# Substitutions in a nanobody designed against shikimate kinase

The target is shikimate kinase from an unclassified member of the Gemmatimonadota.

Target sequence: MKRHIVLVGLPGAGKTTIGKLAAAALNAPFVDLDVAIEQRAGKSIARVFAEDGEVAFRALERSEMEAVLSAPPRVIAAGGGWAAQRGNLEAVASRGLTVYLSVAPELAAERALPSADSRPLLSGGDAVGRMGEIFSARRSFYERCEVTVPAEPNDPRTVAKEVCNLARSLAGWY

Starting nanobody, numbered sequentially along the chain: QVQLVESGGGLVQPGRSLRLSCAASGYDISYKAAAWYRQAPGKQRELVASITRGGPPNYADSVKGRFTISRDNGKNTVYLQMNSLKPEDTAVYYCNVNYPIYWGQGTQVTVSS

Structure prediction before any mutation:
């Protein structure tokens, strides 16, 4: 029985890039949960937070994940905060293999930066500090995923190959 | 740090049973996928059985119906019950949690008359 593959991790961990590569190799659909939420809401996640509040956003997030989990098995990139919502990891366990793409917060912040002509965060920028705070708040939830895959190698194809190996050995993808 | 310690291996006659244990320390395995792999002399390491939090256990075709993987989260331990052992089951058995990250040192199982 195939289970969905649910990618979890910090912003900048490569969930979308790695997820698309893994989905292609598994001949399966790919869904970015945040994109699906924005499409349903008709506005950006930032605007949902600002206009409707976090409680409303988390309700949309939970509802959209349920809709995705009810469709045929696929690769899902969950938003960076999804796993940190109490009960979400437990609720998905029978239908999805949760995969934490682990990246140090400093490297995640660097990867989440805009183009190289932007202000660098490595010299003490707020983005590294903010990512460190996000990681500290969410680490224990990410570590409760069923598997952890190091995502610090620069080649996302290598990471995607490991995700596919886990899908085949653990989640029923032959 | 994290340790996985296998035990329960040994020399047994064909048709007998063994129970392997993998006790984890420094790492809570209750949320984690766990597996047993084995490597026979001159062969590549192969998956024997795996267990996840929410899905059914998976088994290699060569062990289906004879081996059972289980876990006791209260003891932070993964088990492999091996029944009806055959000479072809002779191998070093490795406990794995969170592939490819955490591995035990291996325990020898030898099935011989």
């Amino acid at each position: 029985m195939k289970r969905h593959i649910v990618l979890v991790g910090l912003p900048g961990a490569g969930k979308t890039t790695i997820g698309k590569l893994a989905a292609a190799a598994l001949n399966a659909p790919f869904v970015d949960l945040d994109v699906a939420i924005e499409q349903r809401a008709g506005k950006s996640i930032a605007r949902v937070f600002a206009e409707d509040g976090e409680v409303a956003f988390r309700a949309l997030e939970r509802s959209e994940m349920e809709a995705v989990l009810s469709a045929p098995p696929r690769v899902i990139a969950a938003g960076g905060g999804w796993a940190a919502q109490r009960g979400n990891l437990e609720a998905v366990a029978s239908r999805g293999l949760t995969v934490y793409l682990s990246v140090a917060p400093e490297l995640a912040a660097e990867r989440a930066l805009p183009s190289a002509d932007s202000r660098p965060l490595l010299s003490g920028g707020d983005a590294v500090g903010r990512m460190g705070e996000i990681f500290s708040a969410r680490r224990s939830f990410y570590e409760r995923c069923e598997v952890t895959v190091p995502a610090e190698p620069n080649d996302p194809r290598t990471v995607a190959k490991e995700v596919c190996n886990l899908a085949r050995s653990l989640a029923g993808w032959y | 740090q994290v340790q996985l310690v296998e035990s329960g291996g040994g020399l047994v006659q064909p048709g007998r049973s063994l129970r392997l244990s993998c006790a984890a320390s420094g790492y809570d395995i209750s949320y984690k996928a766990a597996a047993w792999y084995r490597q026979a002399p001159g062969k590549q390491r192969e998956l024997v059985a795996s267990i996840t939090r929410g899905g059914p256990p998976n088994y290699a075709d060569s062990v289906k119906g004879r081996f059972t993987i289980s876990r006791d989260n209260g003891k932070n331990t993964v088990y492999l019950q091996m029944n009806s052992l055959k000479p072809e089951d002779t191998a070093v058995y490795y406990c794995n949690v969170n592939y490819p990250i955490y591995w035990g040192q291996g325990t020898q199982v030898t099935v011989s008359s």

All structures and outcomes described here come from computation, and none has been measured in an experiment.

## K32R and A33M

The variant with K32R and A33M in CDR1 is expected to be a much weaker binder than the starting design, which remains the reference. In the reference, the nanobody's Lys32 hydrogen-bonds to the backbone of target Glu143 and Cys145 and rests against Glu146. Ala33 forms a backbone-to-backbone hydrogen bond with Glu146 and touches target Leu170. The variant cannot be placed reliably on the target. Such close backbone pairing may leave little room for larger side chains, although either substitution could be responsible.

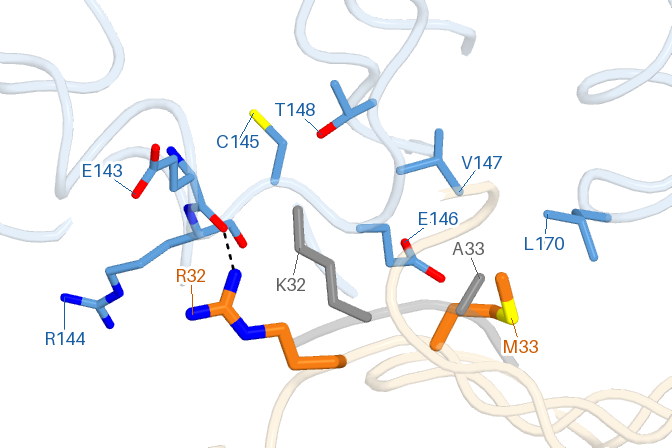
K32R and A33M near target residues Glu143 to Thr148 and Leu170, with old side chains in gray, new ones in orange and target residues in blue. Dashes in these pictures mark polar contacts in a single prediction; the text follows the consensus of the predictions, so the two can differ.

## N58L and I101R

With N58L in CDR2 and I101R in CDR3, predicted affinity rises, and this variant becomes the reference. Asn58 only grazes target Ser169 and Leu170, whereas Leu58 lies against Leu170 and Gly172, a plausible gain in nonpolar contact. Ile101 touches target Pro150, but its arginine replacement finds no stable partner in this structure. The nanobody's Asn98 also loses contacts with target Val147 and Thr148. The contacts point toward Leu58 as the useful change, but this pair alone cannot establish that.

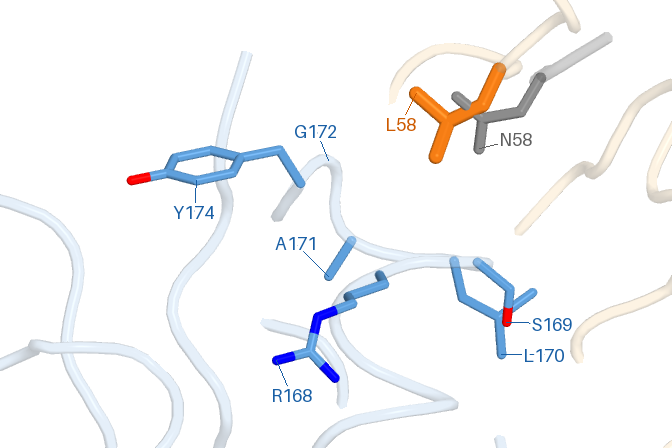
N58L beside target residues Arg168 to Gly172 and Tyr174.

## A34T and G54N

Combining A34T in CDR1 with G54N in CDR2 leaves predicted affinity about the same, so neither is kept. Position 34 makes no lasting contact with the target as alanine or threonine. Where Gly54 only brushes the surface, Asn54 meets target Ala93 and forms a backbone hydrogen bond to Glu146, and the nanobody's Thr52 gains a hydrogen bond to Glu146 too. Meanwhile, Lys32, Thr52 and Arg53 lose close packing with target Glu146, Arg3 and Glu90, respectively.

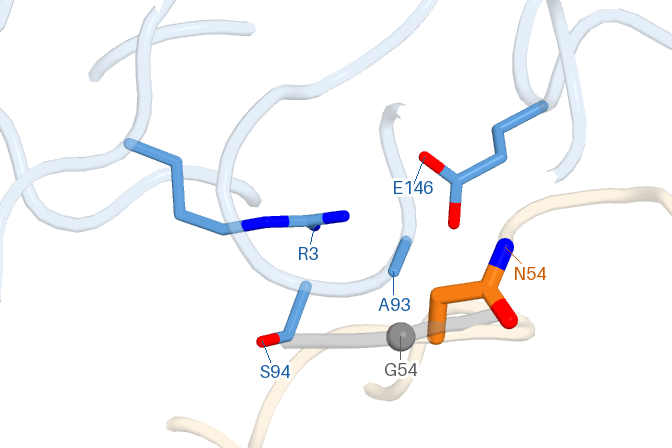
G54N among target Arg3, Ala93, Ser94 and Glu146.

## G54N

On its own, G54N is also computed to be neutral, and the reference stands. The same contacts appear at target Ala93 and Glu146, and the same neighboring contacts disappear, so the exchange does not depend on A34T. The gains and losses seem to cancel. A new hydrogen bond has to be weighed against what the rest of the loop gives up.

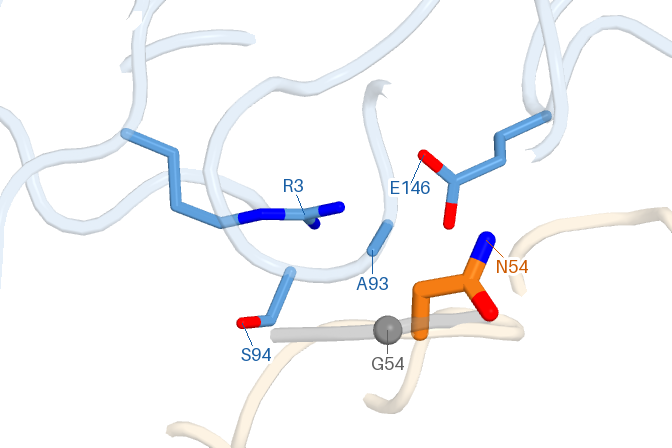
G54N with target Ala93 and Glu146, alongside Arg3 and Ser94.

## G54N and L58N

Pairing G54N with the reversion L58N is expected to reduce affinity, and the variant is set aside. Asn54 behaves as before, while Asn58 gives up the leucine's fit against target Leu170 and Gly172. New contacts from the nanobody's Asn98 to target Thr148 and from Pro100 to target Glu162 do not compensate. Because G54N alone is neutral, the decline can reasonably be assigned to position 58, where a nonpolar side chain seems to suit the surface better than an amide.

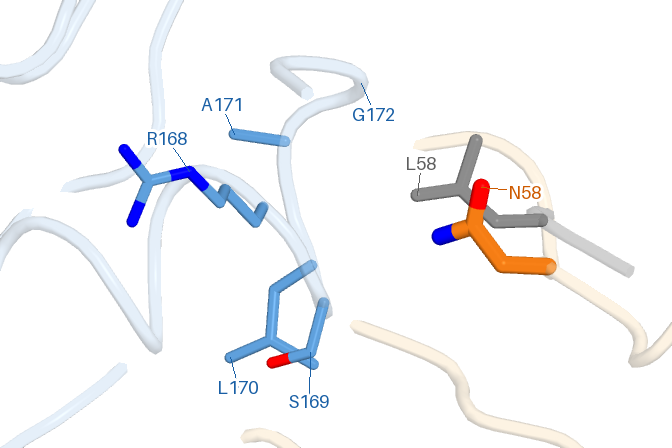
L58N next to target Ser169, Leu170, Ala171 and Gly172.

## A34T

The single substitution A34T has no appreciable effect on predicted affinity and is not retained. Neither side chain engages the target steadily, so the added hydroxyl and methyl groups have nothing to offer the interface.

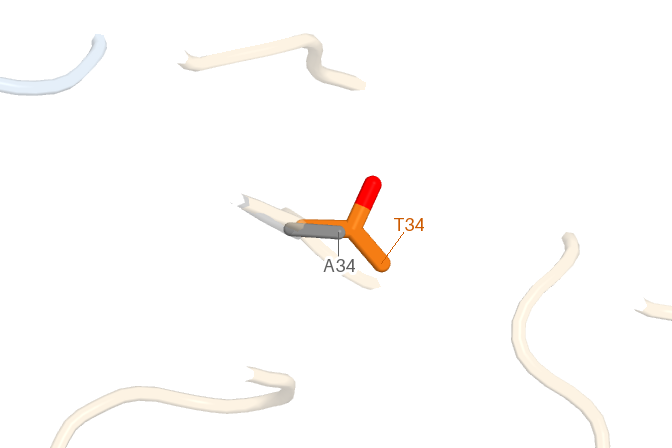
A34T, with no target residue near enough to be drawn.

## T52Q, G55Y and Y99D

Predicted affinity falls sharply with T52Q and G55Y in CDR2 and Y99D in CDR3, leaving the reference unchanged. No dependable arrangement of the complex emerges. In the reference, Thr52 hydrogen-bonds to target Arg3 and fits between it and Leu170. Gly55 skims target Arg3, Ala93 and Ser94, and Tyr99 lies against target Glu162 and Leu166. Larger residues could crowd CDR2, and Asp99 would replace an aromatic ring with a negative charge near a glutamate. These possible causes cannot be separated.

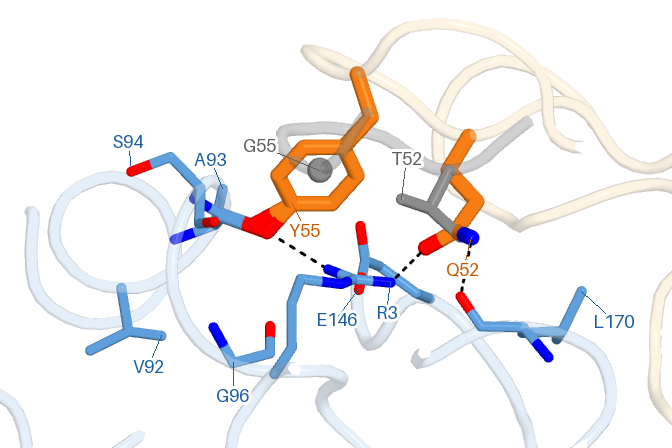
T52Q and G55Y near target Arg3, Ala93, Ser94, Glu146 and Leu170.

## Y31L, T52V and Y99W

The variant carrying Y31L, T52V and Y99W is expected to be a stronger binder and becomes the new reference. Trp99 keeps the tyrosine's contacts with target Glu162 and Leu166 and extends to Asn165, while the neighboring Pro100 now meets Glu162. Leu31 in CDR1 touches target Arg144 more lightly than Tyr31 does. Val52 retains target Leu170 but has no hydroxyl to bond with Arg3, which instead bonds to the backbone of the nanobody's Pro56. Arg53 leaves target Ala93 and lies near the like-charged Arg144.

Broader coverage of the target helix by tryptophan is a plausible source of the gain, though the three substitutions are judged together.

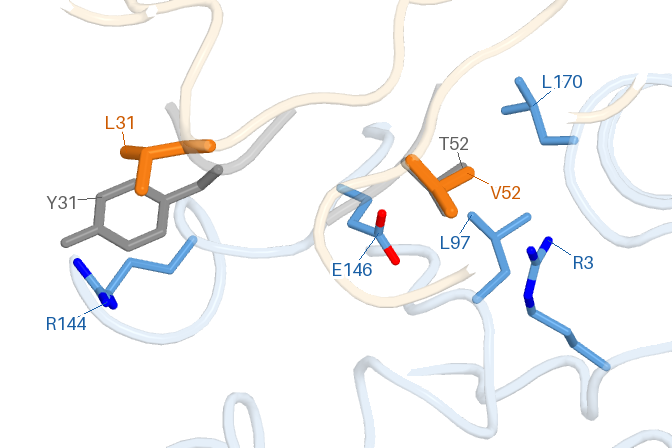
T52V and Y31L with target Arg3, Leu97, Arg144, Glu146 and Leu170.

## R53D

R53D in CDR2 is computed to be strongly unfavorable and is discarded. Although the nanobody's Arg53 sits near target Arg144, it also lies along Glu146 and makes a backbone hydrogen bond to it. In the starting design it forms a salt bridge with target Glu90 as well. The aspartate variant has no trustworthy modelled placement. A short, acidic side chain probably sacrifices packing and is repelled by the nearby glutamates, so one like-charge pair is a poor guide to what this site prefers.

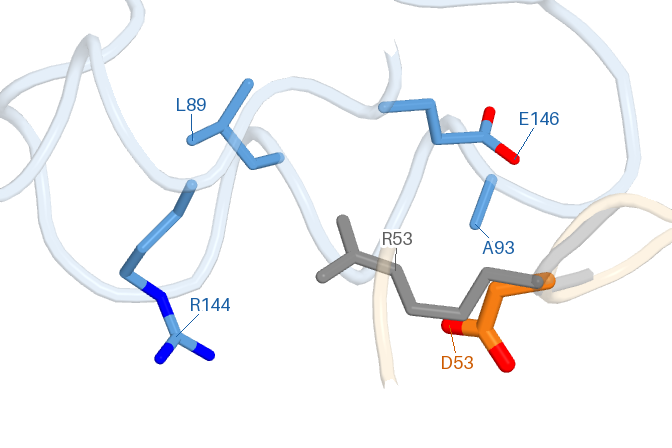
R53D laid onto the reference's pose, near target Leu89, Ala93, Arg144 and Glu146.

## K32R, V52K and L58G

Together, K32R, V52K and L58G are expected to reduce affinity greatly, and none is adopted. The position of the variant on the target is uncertain, so only the old contacts offer clues. Arg32 may disturb the bonds that lysine makes to the target backbone at Glu143 and Cys145. Lys52 would bring a positive charge toward target Arg3, and Gly58 removes the side chain that covers target Leu170, Ala171 and Gly172. Any of these could contribute.

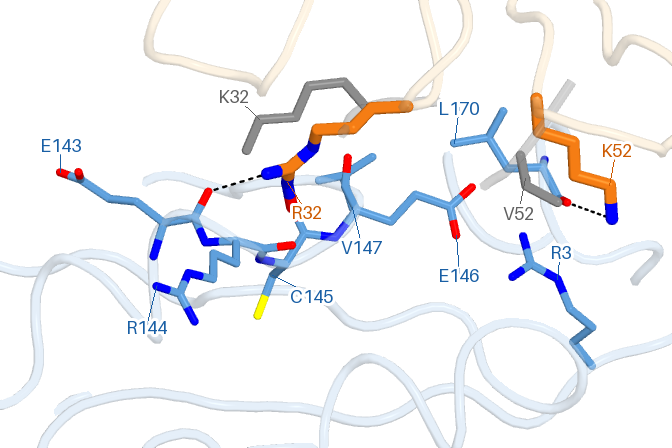
K32R and V52K near target Arg3, Glu143 to Val147 and Leu170.

## W99Y

The reversion W99Y causes a large fall in predicted affinity, so Trp99 stays. Tyrosine hydrogen-bonds to target Glu162 and still touches Leu166, but it no longer reaches Asn165. The nanobody also loses the contacts of Pro100 with target Glu162, Arg101 with Pro150, and Pro56 with Arg3. This single substitution isolates the value of tryptophan in this reference. Its larger ring appears to cover the helix and steady the surrounding loop in a way that an extra hydrogen bond cannot replace.

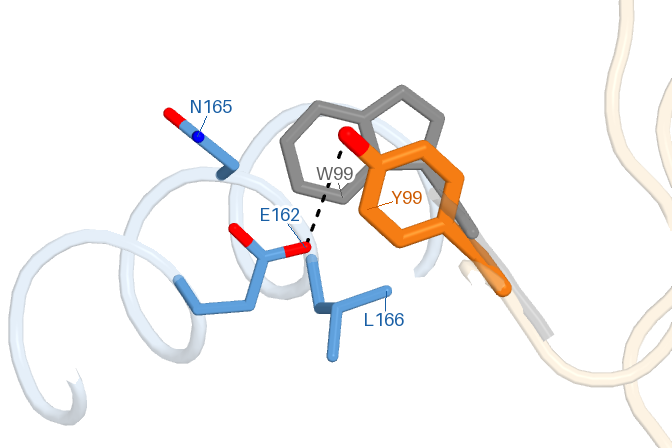
W99Y against target Glu162, Asn165 and Leu166.

## V52T, L58N and W99R

A variant with V52T, L58N and W99R is expected to be a far weaker binder, and the reference is retained. Thr52 restores the hydrogen bond to target Arg3, but Asn58 makes only glancing contact with Ser169. Arg99 forms a salt bridge with target Glu162 and touches Leu166, while losing Asn165. The nanobody's Arg101, which in the reference has its own salt bridge to Glu162 and rests on Pro150, loses both. The charge pair has thus merely changed hands, and the loss of nonpolar surface at positions 58 and 99 probably dominates.

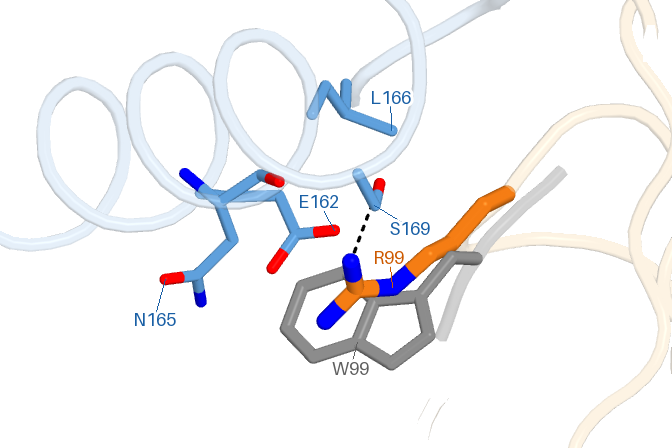
W99R beside target Glu162, Asn165, Leu166 and Ser169.

## G55F and R101I

Introducing G55F with R101I is computed to be highly unfavorable, and neither is carried forward. The complex cannot be modelled with confidence. Phenylalanine adds a ring where Gly55 passes close to target Arg3, Ala93 and Ser94, and isoleucine cannot reproduce the salt bridge from Arg101 to target Glu162. Crowding, the lost charge or both may be at fault.

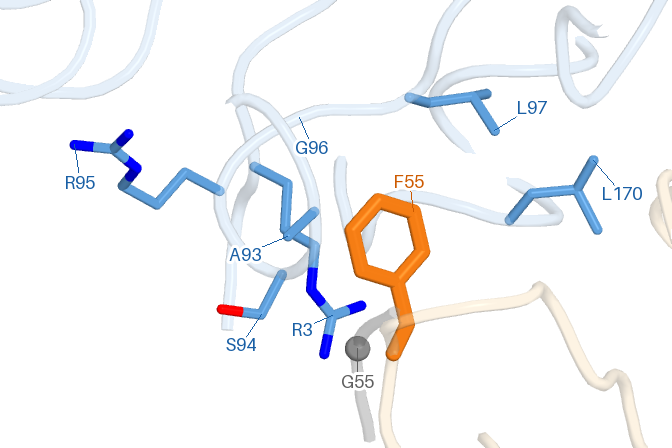
G55F near target Arg3, Ala93 to Leu97 and Leu170.

## V52T

By itself, V52T is expected to enhance affinity, and the variant becomes the reference. Threonine is close to valine in size and keeps the contact with target Leu170, while also lying against Arg3 and hydrogen-bonding to it. The nanobody's Pro56 loses its backbone bond to Arg3, and Arg53 regains target Ala93. A small side chain with both a methyl and a hydroxyl seems well matched to this mixed site. The earlier variant containing T52V therefore probably improved in spite of that substitution.

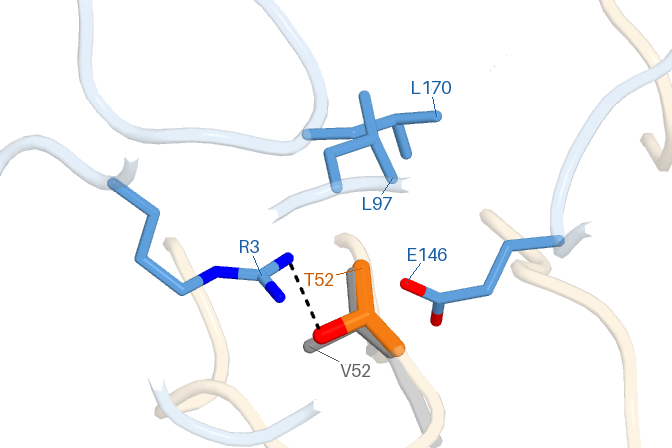
V52T among target Arg3, Leu97, Glu146 and Leu170.

## Y27F and G55R

With Y27F in CDR1 and G55R in CDR2, predicted affinity drops steeply, and the reference holds. Phe27 loses only the tyrosine's faint contact with target Glu146. Arg55 presses against target Ser94 and the like-charged Arg3. Elsewhere, Leu58 loses target Gly172, and both Pro100 and Arg101 lose their interactions with target Glu162. Bulk or charge at position 55 may shift the whole nanobody, although a role for Y27F cannot be excluded.

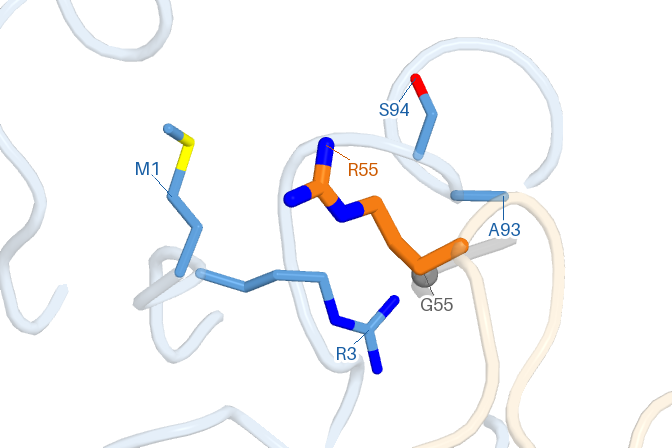
G55R with target Met1, Arg3, Ala93 and Ser94.

## N98D

N98D in CDR3 is expected to reduce affinity substantially and is not kept. Both side chains hydrogen-bond to the backbone of target Thr148, but only asparagine also fits closely against that residue. Contacts are also lost between Arg53 and target Ala93, Trp99 and Asn165, and Pro100 and Glu162. Despite its similar shape, aspartate carries a charge that may be costly to bury against the target strand.

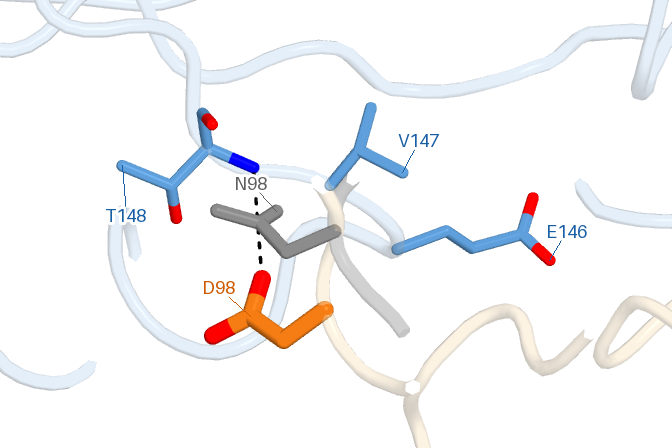
N98D beside target Glu146, Val147 and Thr148.

## The resulting design and what the target favors

The best design is the reference obtained with V52T. It differs from the start by Y31L, N58L, Y99W and I101R, has a confidently modelled interface, and is expected to be a much stronger binder.

Final sequence: QVQLVESGGGLVQPGRSLRLSCAASGYDISLKAAAWYRQAPGKQRELVASITRGGPPLYADSVKGRFTISRDNGKNTVYLQMNSLKPEDTAVYYCNVNWPRYWGQGTQVTVSS

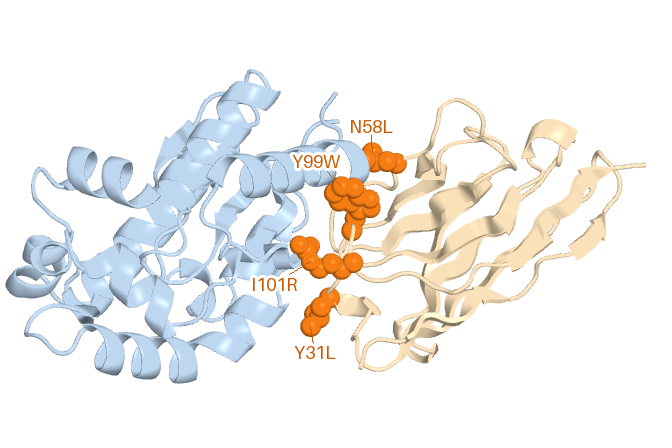
The final complex, with the target in pale blue, the nanobody in pale orange and side chains that differ from the start as orange spheres.

The predictions favor nonpolar coverage of the target's C-terminal helix and the loop after it, with tryptophan at nanobody position 99 against Glu162, Asn165 and Leu166, and leucine at 58 against Leu170 to Gly172. They also favor a small hydroxyl-bearing residue at 52 for target Arg3, a long basic side chain at 53 near Glu90 and Glu146, and a neutral amide at 98 for Thr148.

The nanobody's Lys32 and Ala33 hold the target backbone from Glu143 to Glu146, and Arg101 pairs with target Glu162, but their individual contributions are not isolated, nor is that of Leu31. Positions 34 and 54 tolerate the substitutions tried without predicted benefit.

The predictions argue against aspartate at 53 or 98 and against trading nonpolar surface at 58 or 99 for polar groups. Larger side chains at 32, 33, 52 and 55 also call for caution, since every variant containing one is computed to be much weaker, though always in combination with other substitutions.